# A minibinder for a Chitinophaga DinB family protein

One histidine stood out on our target, a DinB family protein from Chitinophaga. From its place on a helix, it met a tyrosine, a phenylalanine, an aspartate and a leucine of the starting binder all at once. That binder had 70 residues and three helices.

Our target sequence: MFYPSLSERLHTQHQALPQLIQPLTQEQLLQQPRPGTWSIQENLAHLVSYQPQFLSRLHRILDTPDPLFERYVGDEDPVFLYWRRQSADTLLHELEADRQQIIALLQGLRPEQLQRTGTHMHYGRLTVQDWTEFFLLHEAHHLFTIFKLAHKR

Our starting binder: DEEEDEEEFIKEFVKQFGDVDVPDLKQLIKLLKKYIDFFGEDGEVFDSEDRRILTQILEVLQEELRKKEQ

The two are predicted to dock like this:
Amino acid sequence: MFYPSLSERLHTQHQALPQLIQPLTQEQLLQQPRPGTWSIQENLAHLVSYQPQFLSRLHRILDTPDPLFERYVGDEDPVFLYWRRQSADTLLHELEADRQQIIALLQGLRPEQLQRTGTHMHYGRLTVQDWTEFFLLHEAHHLFTIFKLAHKR
Amino acid sequence: DEEEDEEEFIKEFVKQFGDVDVPDLKQLIKLLKKYIDFFGEDGEVFDSEDRRILTQILEVLQEELRKKEQ
Repeated sequence: MFYPSLSERLHTQHQALPQLIQPLTQEQLLQQPRPGTWSIQENLAHLVSYQPQFLSRLHRILDTPDPLFERYVGDEDPVFLYWRRQSADTLLHELEADRQQIIALLQGLRPEQLQRTGTHMHYGRLTVQDWTEFFLLHEAHHLFTIFKLAHKR
Repeated sequence: DEEEDEEEFIKEFVKQFGDVDVPDLKQLIKLLKKYIDFFGEDGEVFDSEDRRILTQILEVLQEELRKKEQ
């Protein structure tokens, strides 16, 4: 079991997204702040496409001793290209559904499974707790970006 | 007032960590440092504004660690 605030963030951190996005028009969601810089919609689609990657990483960690992971490259991922074209409502529903799968997996882990590691090529050898913290830091990074874009003006 | 909105967002984000014990806070700080140093997971998407904001969060967490270790 993770320490309490990590577990709480796993359950609740993404729930900021509906409140940030709900008051925005379609134009605001799709507007790139500069050429080549992701819009709010693209940041959200990236988060949606990232959750299956995290889930896949967790399954590999549970199935293989200390697997090696490369950096996730989102821009050319067919999954991201698909999700960036979907409505914000569809994206939010998918995000929540995948989050529930991640929570269910992590809650079902035995103590010995929590001690398993995977090695990220840049971040080193990470326990399941470290990978979950990394996942939430990555999400928070994009939440900050979405927050800034939504409050610009 | 973008500065005020950003400052409040950082305060609310840091509250989500709650009363974390020193070992877990040290590990979180270590991970965040690496995240900033290696441009997150996304690399090319990680810009100077992302770095600035995450560095401010890192500084708040480091101050919390110093307080707990006094």

Structures and outcomes were all computed, so every statement about binding is a prediction drawn from scoring a modeled interface. Each round mutated the current lead, the best binder so far, and was judged against it.

## Around the target's His141

We began with p.Leu31Ile/p.Phe38His/p.Glu41Asp, which was inferior by the score. On binder helix 2, Ile31 gained hydrophobic contacts, but His38 lost a backbone hydrogen bond to target Arg71. In the following loop, the shorter Asp41 gave up the salt bridge to target Arg57 and most of its packing. In this combination, the losses probably outweighed the gain.

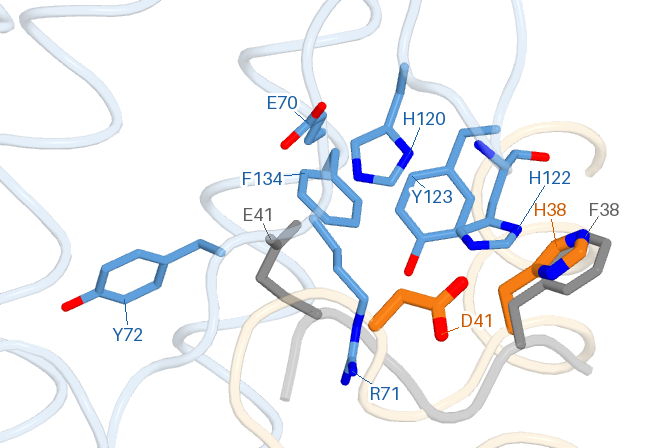
Mutations p.Glu41Asp and p.Phe38His near target Arg71, His122 and Tyr123, with old side chains gray, new ones orange and target residues blue. Dashes in these pictures mark polar contacts in a single prediction; only those that persist from model to model count as bonds in the text.

With p.Tyr35Asn/p.Phe38His/p.Glu41Leu, predicted affinity fell sharply. Tyr35, on binder helix 2, had packed against target Phe134, His138 and His141 and hydrogen-bonded to the last, our central histidine. Asn35 reached only target Tyr123, and His38 held no stable contact. Leu41 found hydrophobic neighbors but could not pair with target Arg57. Two anchors seemed to have gone together.

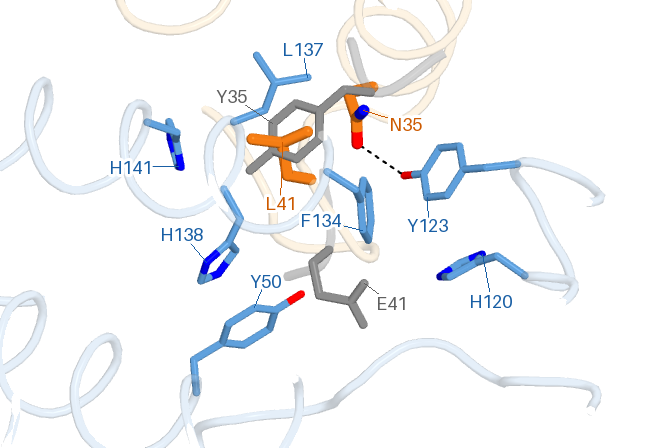
Mutations p.Glu41Leu and p.Tyr35Asn beside target Phe134, His138 and His141.

Round three, p.Phe9Leu/p.Leu32Lys/p.Tyr35Gln, was inferior by the score. Leu9, on binder helix 1, still touched target Phe144 and Phe147. On helix 2, however, Lys32 only grazed target Leu137, and Gln35 engaged that leucine instead of the aromatic cluster. Flexible polar chains probably covered this surface poorly.

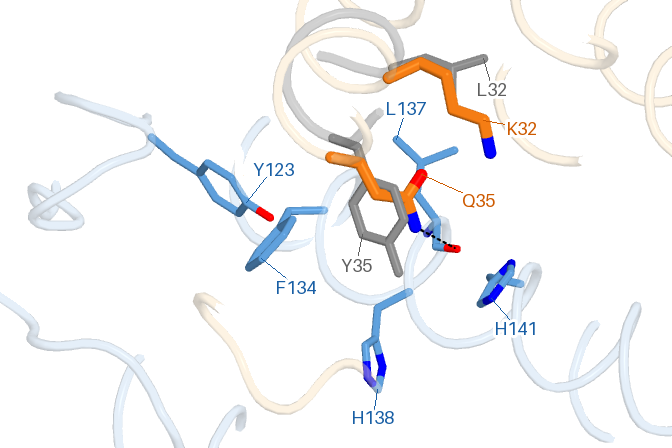
Mutations p.Tyr35Gln and p.Leu32Lys near target Leu137 and His141.

For p.Gly43Asp/p.Asp50Glu/p.Ile53Phe, predicted affinity rose. On binder helix 3, Glu50 lost the hydrogen bond to target His141, kept the one to Thr145, and reached Phe144 and a salt bridge with Lys148. Phe53 set a ring against target Phe144, while Asp43, in the loop, hardly met the target. Longer reach and aromatic packing may both have helped. All three mutations entered the current lead.

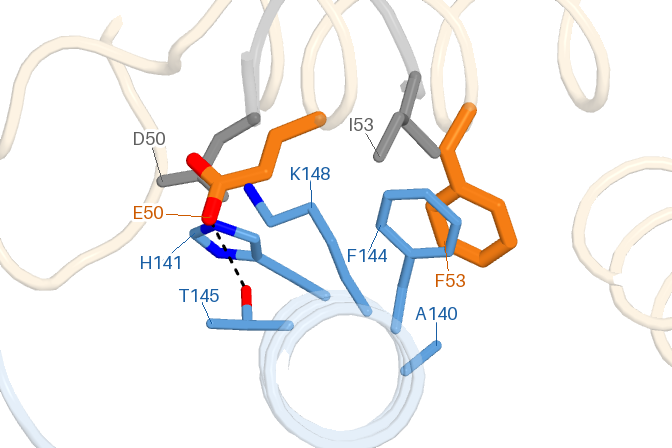
Mutations p.Asp50Glu and p.Ile53Phe facing target His141, Phe144, Thr145 and Lys148.

## Along the first two binder helices

The score rated p.Glu6Ala/p.Phe13Met/p.Leu28Lys inferior. On binder helix 1, Ala6 still touched target Phe147, and Met13 traded target Gln13 for Leu143. Lys28, on helix 2, formed a salt bridge with target Glu133 but sat close to Arg9. That repulsion, with lost contacts at target Tyr3 and Ser5, may have outweighed the new bridge.

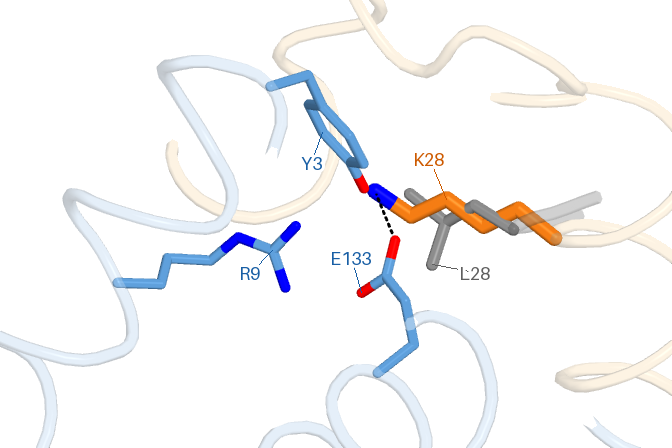
Mutation p.Leu28Lys with target Tyr3, Arg9 and Glu133.

Predicted affinity held steady with p.Glu2Asp/p.Leu31Ala/p.Glu49His. Binder position 2 stayed peripheral. Ala31 kept target Phe134 but left Asp130, Glu133 and Leu137, and His49, on helix 3, lost the salt bridge to target Lys148. New hydrogen bonds from binder Gln27 to target Thr127 and Gln129 may have compensated.

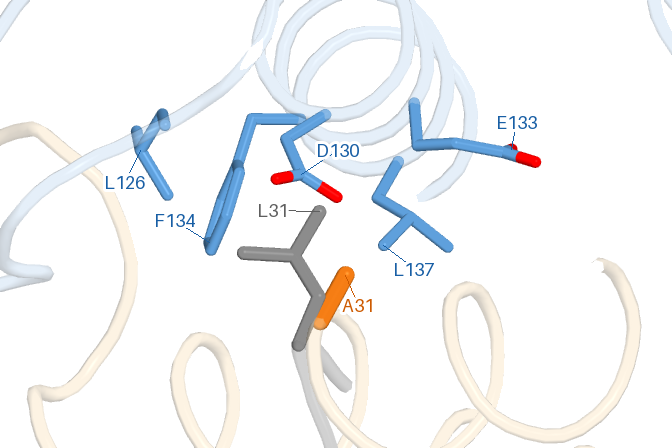
Mutation p.Leu31Ala opposite target Asp130, Glu133, Phe134 and Leu137.

Then came p.Phe17Lys/p.Leu32Ile/p.Phe39Ile, far inferior by the score. Phe17, on binder helix 1, had packed on target Arg9 and made a backbone hydrogen bond to Ser5; Lys17 did neither. Ile32 retained target Leu137, and loop position 39 remained marginal. The likeliest explanation was a positive charge replacing a hydrophobic group beside an arginine.

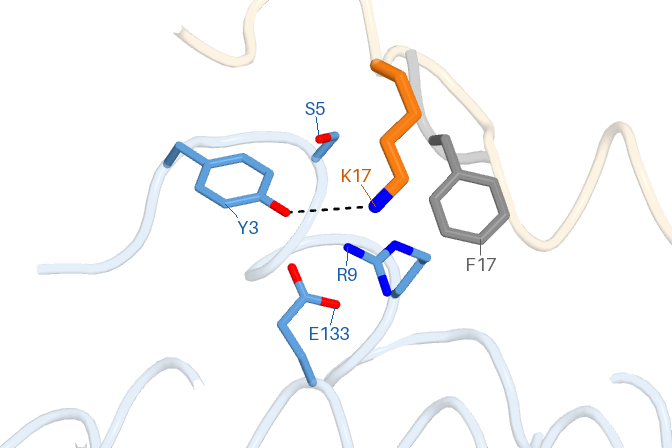
Mutation p.Phe17Lys near target Ser5 and Arg9.

Predicted affinity fell steeply with p.Phe9Gly/p.Phe39Tyr/p.Phe46Ser. Binder Gly9 abandoned target Phe144 and Phe147, and glycine also tends to loosen helices. In the loop, Ser46 let go of target His141, although Tyr39 now packed there. One new ring contact apparently could not repay the removal of two rings.

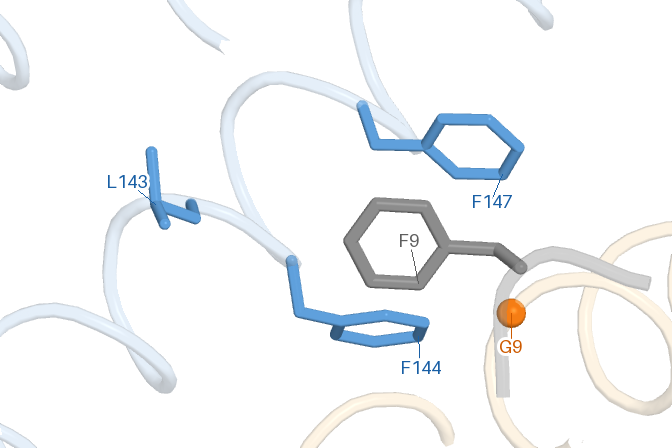
Mutation p.Phe9Gly opposite target Leu143, Phe144 and Phe147.

## The acidic loop and its flanking helices

The score found p.Phe9Tyr/p.Lys34Leu/p.Asp42Gly comparable to the current lead. Binder Tyr9 preserved the aromatic packing on target Phe144 and Phe147. Leu34, on helix 2, still leaned on target Tyr123, without the hydrogen bond. Asp42 had only brushed the target in this lead, so glycine probably had little to lose.

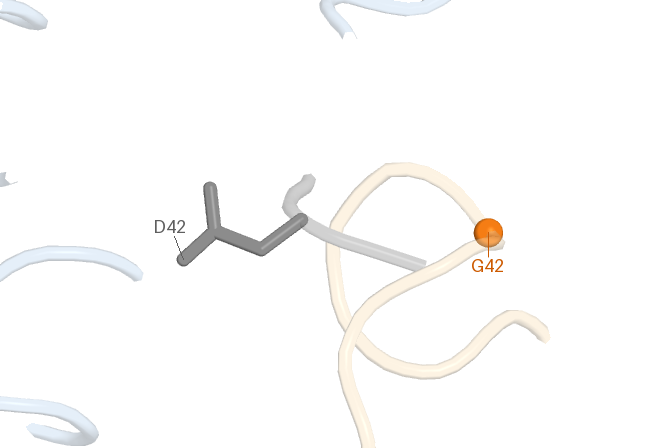
Mutation p.Asp42Gly, with the old binder overlaid on the new pose and no target residue close enough to draw.

Round ten, p.Phe17Ala/p.Tyr35Val/p.Glu41Asp, was far inferior by the score. The model could not place this binder reliably, so its new contacts were unknown. The original side chains had engaged target Arg9, His141 and Arg57, respectively, and shortening all three plausibly left too little to fix an orientation.

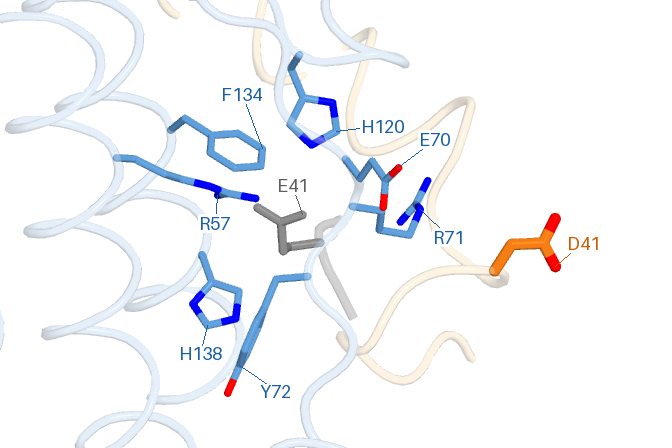
Mutation p.Glu41Asp, with the variant overlaid on the earlier design's pose, near target Arg57, Tyr72 and His120.

With p.Phe9Asp/p.Asp24Pro/p.Asp42Glu, predicted affinity dropped a long way. Binder Asp9 hydrogen-bonded to target His151 but lost Phe144, bringing a charge to a hydrophobic patch. Pro24, on helix 2, lost the hydrogen bond to target Gln129. Glu42 gained bonds to target Tyr50 and Arg57, apparently too little to compensate.

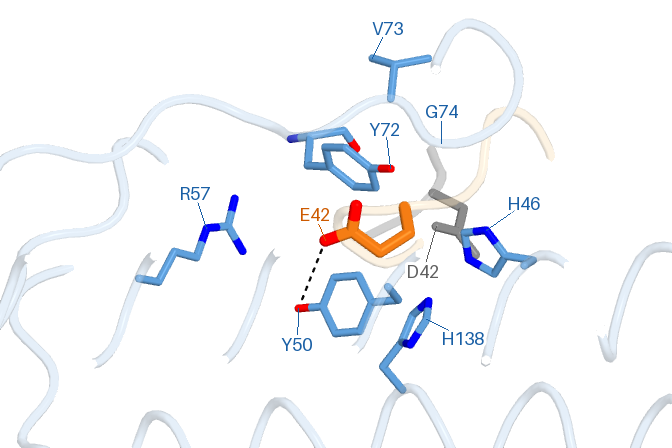
Mutation p.Asp42Glu beside target His46, Tyr50, Arg57 and Tyr72.

Predicted affinity was about level for p.Asp24Asn/p.Gln27Lys/p.Glu64Met. On binder helix 2, Asn24 kept target Tyr3 and Gln129, while Lys27 exchanged a hydrogen bond for a salt bridge with target Asp130. Position 64, on helix 3, stayed off the interface. This edge seemed to accept alternative polar partners.

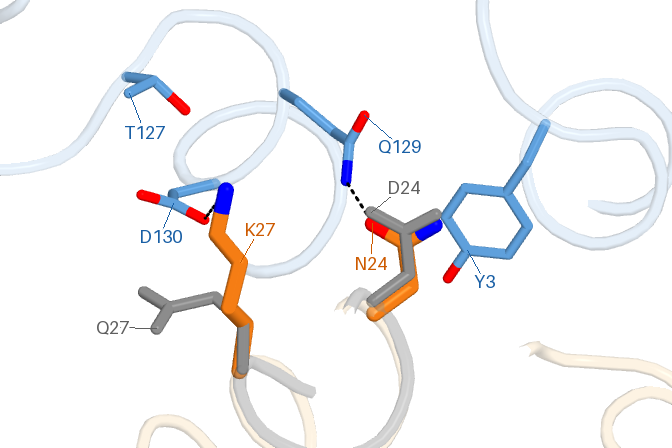
Mutations p.Asp24Asn and p.Gln27Lys near target Tyr3, Gln129 and Asp130.

Next, p.Gln16Phe/p.Phe17Leu/p.Phe38Leu was on a par by the score. Phe16, on binder helix 1, spread from target Arg9 onto Glu8, Thr12 and Gln13, with no net benefit. Leu17 and Leu38 reproduced the contacts of the rings they replaced, suggesting that hydrophobic bulk sufficed there.

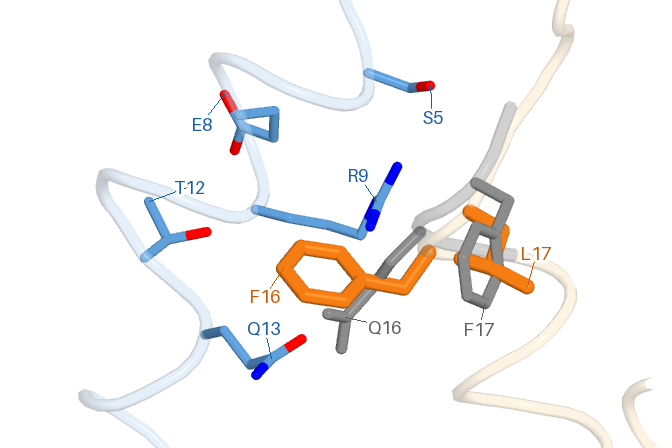
Mutations p.Gln16Phe and p.Phe17Leu along target Ser5, Glu8, Arg9, Thr12 and Gln13.

Predicted affinity fell for p.Leu32Val/p.Glu41Asp/p.Asp42Gly. Binder Val32 still met target Leu137, and Gly42 remained marginal. Asp41 kept bonds to target Tyr50, Arg57 and His120, but lost packing on Tyr50 and Phe134 and the backbone bond to Arg71. Three smaller side chains may have made a looser fit.

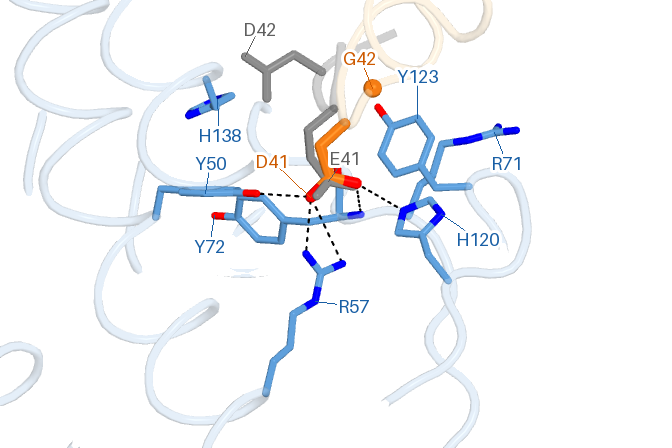
Mutations p.Glu41Asp and p.Asp42Gly near target Tyr50, Arg57, Tyr72 and His120.

The score rated p.Glu6Ile/p.Phe39Glu/p.Glu41Asp superior. Binder Ile6 moved from target Phe147 to Phe144, a fitting hydrophobic partner, while Glu39 stayed peripheral. This time Asp41 kept both its side-chain bonds and its packing on target Tyr50 and Phe134, and paired backbone to backbone with Tyr72. Binder Asp42 now bonded to target His46, His138 and His142. The loop seemed better seated, though no single mutation could be credited. All three joined the current lead.

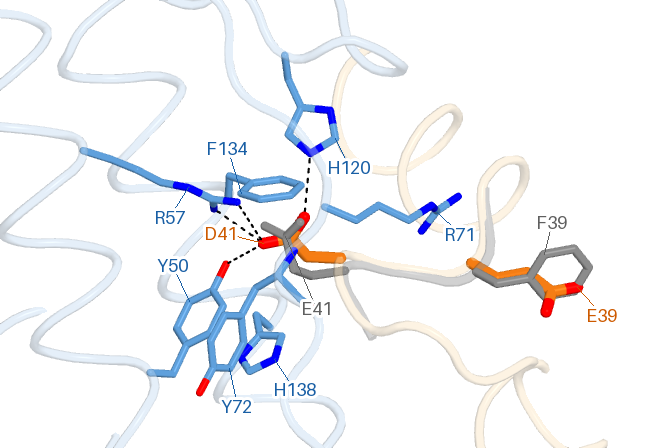
Mutations p.Glu41Asp and p.Phe39Glu near target Tyr50, Arg57, Tyr72 and Phe134.

Against that lead, p.Asp5Glu/p.Glu7Arg/p.Asp42Gly was far inferior by the score. On binder helix 1, Glu5 shifted from target His151 to Phe147, and position 7 touched nothing steadily before or after. Gly42 surrendered the bonds to the target's three histidines, a plausible cost now that Asp42 was engaged.

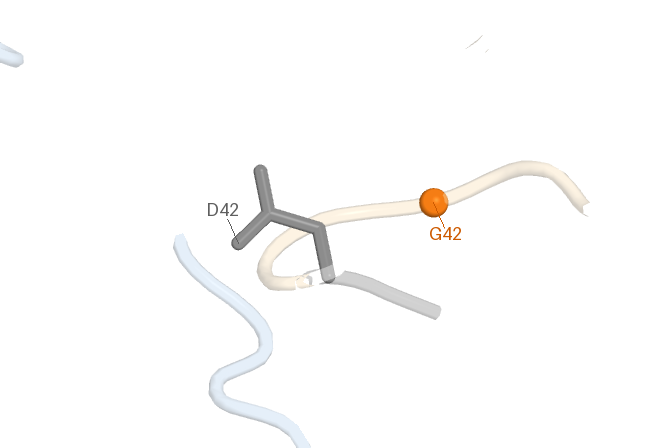
Mutation p.Asp42Gly, with the old binder superposed on the new pose and no target residue within drawing range.

With p.Asp21Gly/p.Lys34Asp/p.Glu44Gln, predicted affinity barely moved. Binder loop position 21 stayed clear of the target, and Asp34 kept its packing on target Tyr123 but lost the hydrogen bond. Neutral Gln44, in the acidic loop, removed a repulsion with target Asp75 and packed on Trp38. These small effects may have canceled.

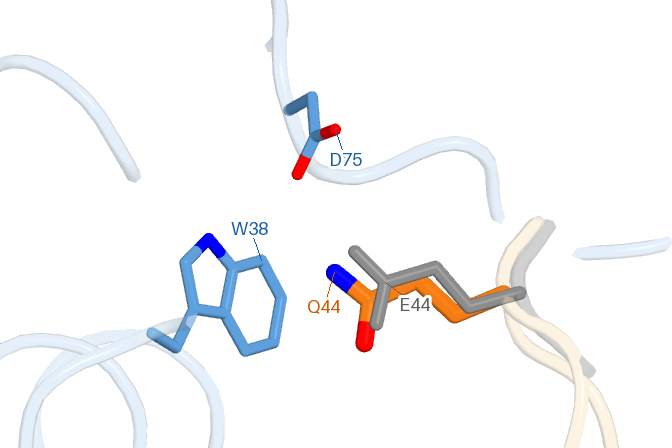
Mutation p.Glu44Gln with target Trp38 and Asp75.

The score put p.Asp5Glu/p.Asp42Gly/p.Glu44Gln level with the current lead. Binder Glu5 stayed on target His151, and Gln44 bonded to the target backbone at Gly36 and Trp38. Gly42 again lost the histidines, but binder Asp43 took over target His46 and His138. That handover might explain the contrast with round sixteen, although the absence of binder Arg7 could also have mattered.

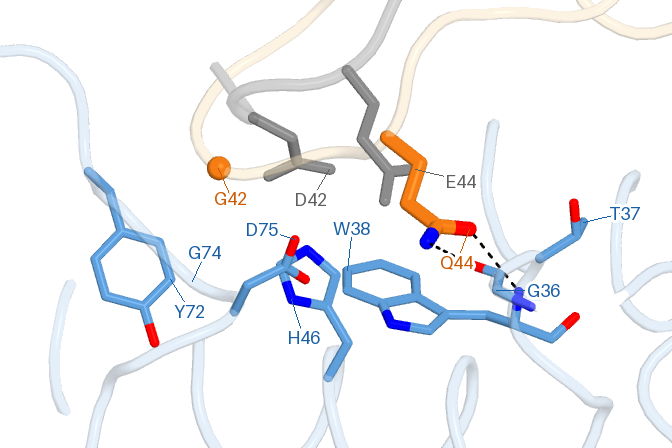
Mutations p.Asp42Gly and p.Glu44Gln near target Trp38, His46, Tyr72 and Asp75.

## The whole interface

The best design came from round fifteen. It carried p.Glu6Ile/p.Phe39Glu/p.Glu41Asp/p.Gly43Asp/p.Asp50Glu/p.Ile53Phe and was superior to the start by the score, with a confidently modeled interface.

Its sequence: DEEEDIEEFIKEFVKQFGDVDVPDLKQLIKLLKKYIDFEGDDDEVFDSEERRFLTQILEVLQEELRKKEQ

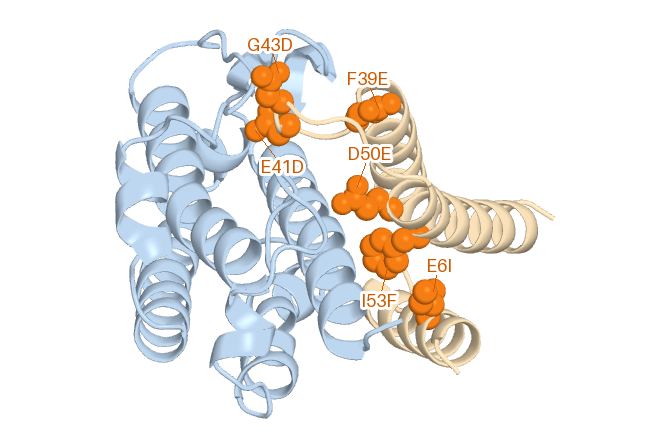
The final complex, with the target pale blue, the binder pale orange and side chains that differ from the start as orange spheres.

So what did this target want? Because mutations came in threes, the lessons were inferences. The predictions favored tyrosine at binder position 35, against target Phe134, His138 and His141, with hydrophobic support from positions 32, 46 and 53. They favored an aromatic ring at 9, against target Phe144 and Phe147, and phenylalanine or leucine at 17 and 38. Ile6 and Glu50 accompanied gains near target Phe144 and Thr145.

In the loop, the predictions favored an acid at binder position 41 for target Arg57, with aspartate's success depending on its context, and another at 42 or 43 for the target's histidine cluster. Positions 24, 27, 31 and 34 allowed some variety. The changes to avoid, by these predictions, were small or charged residues at 9 and 17, loss of the ring at 35, and lysine at 28 or 32.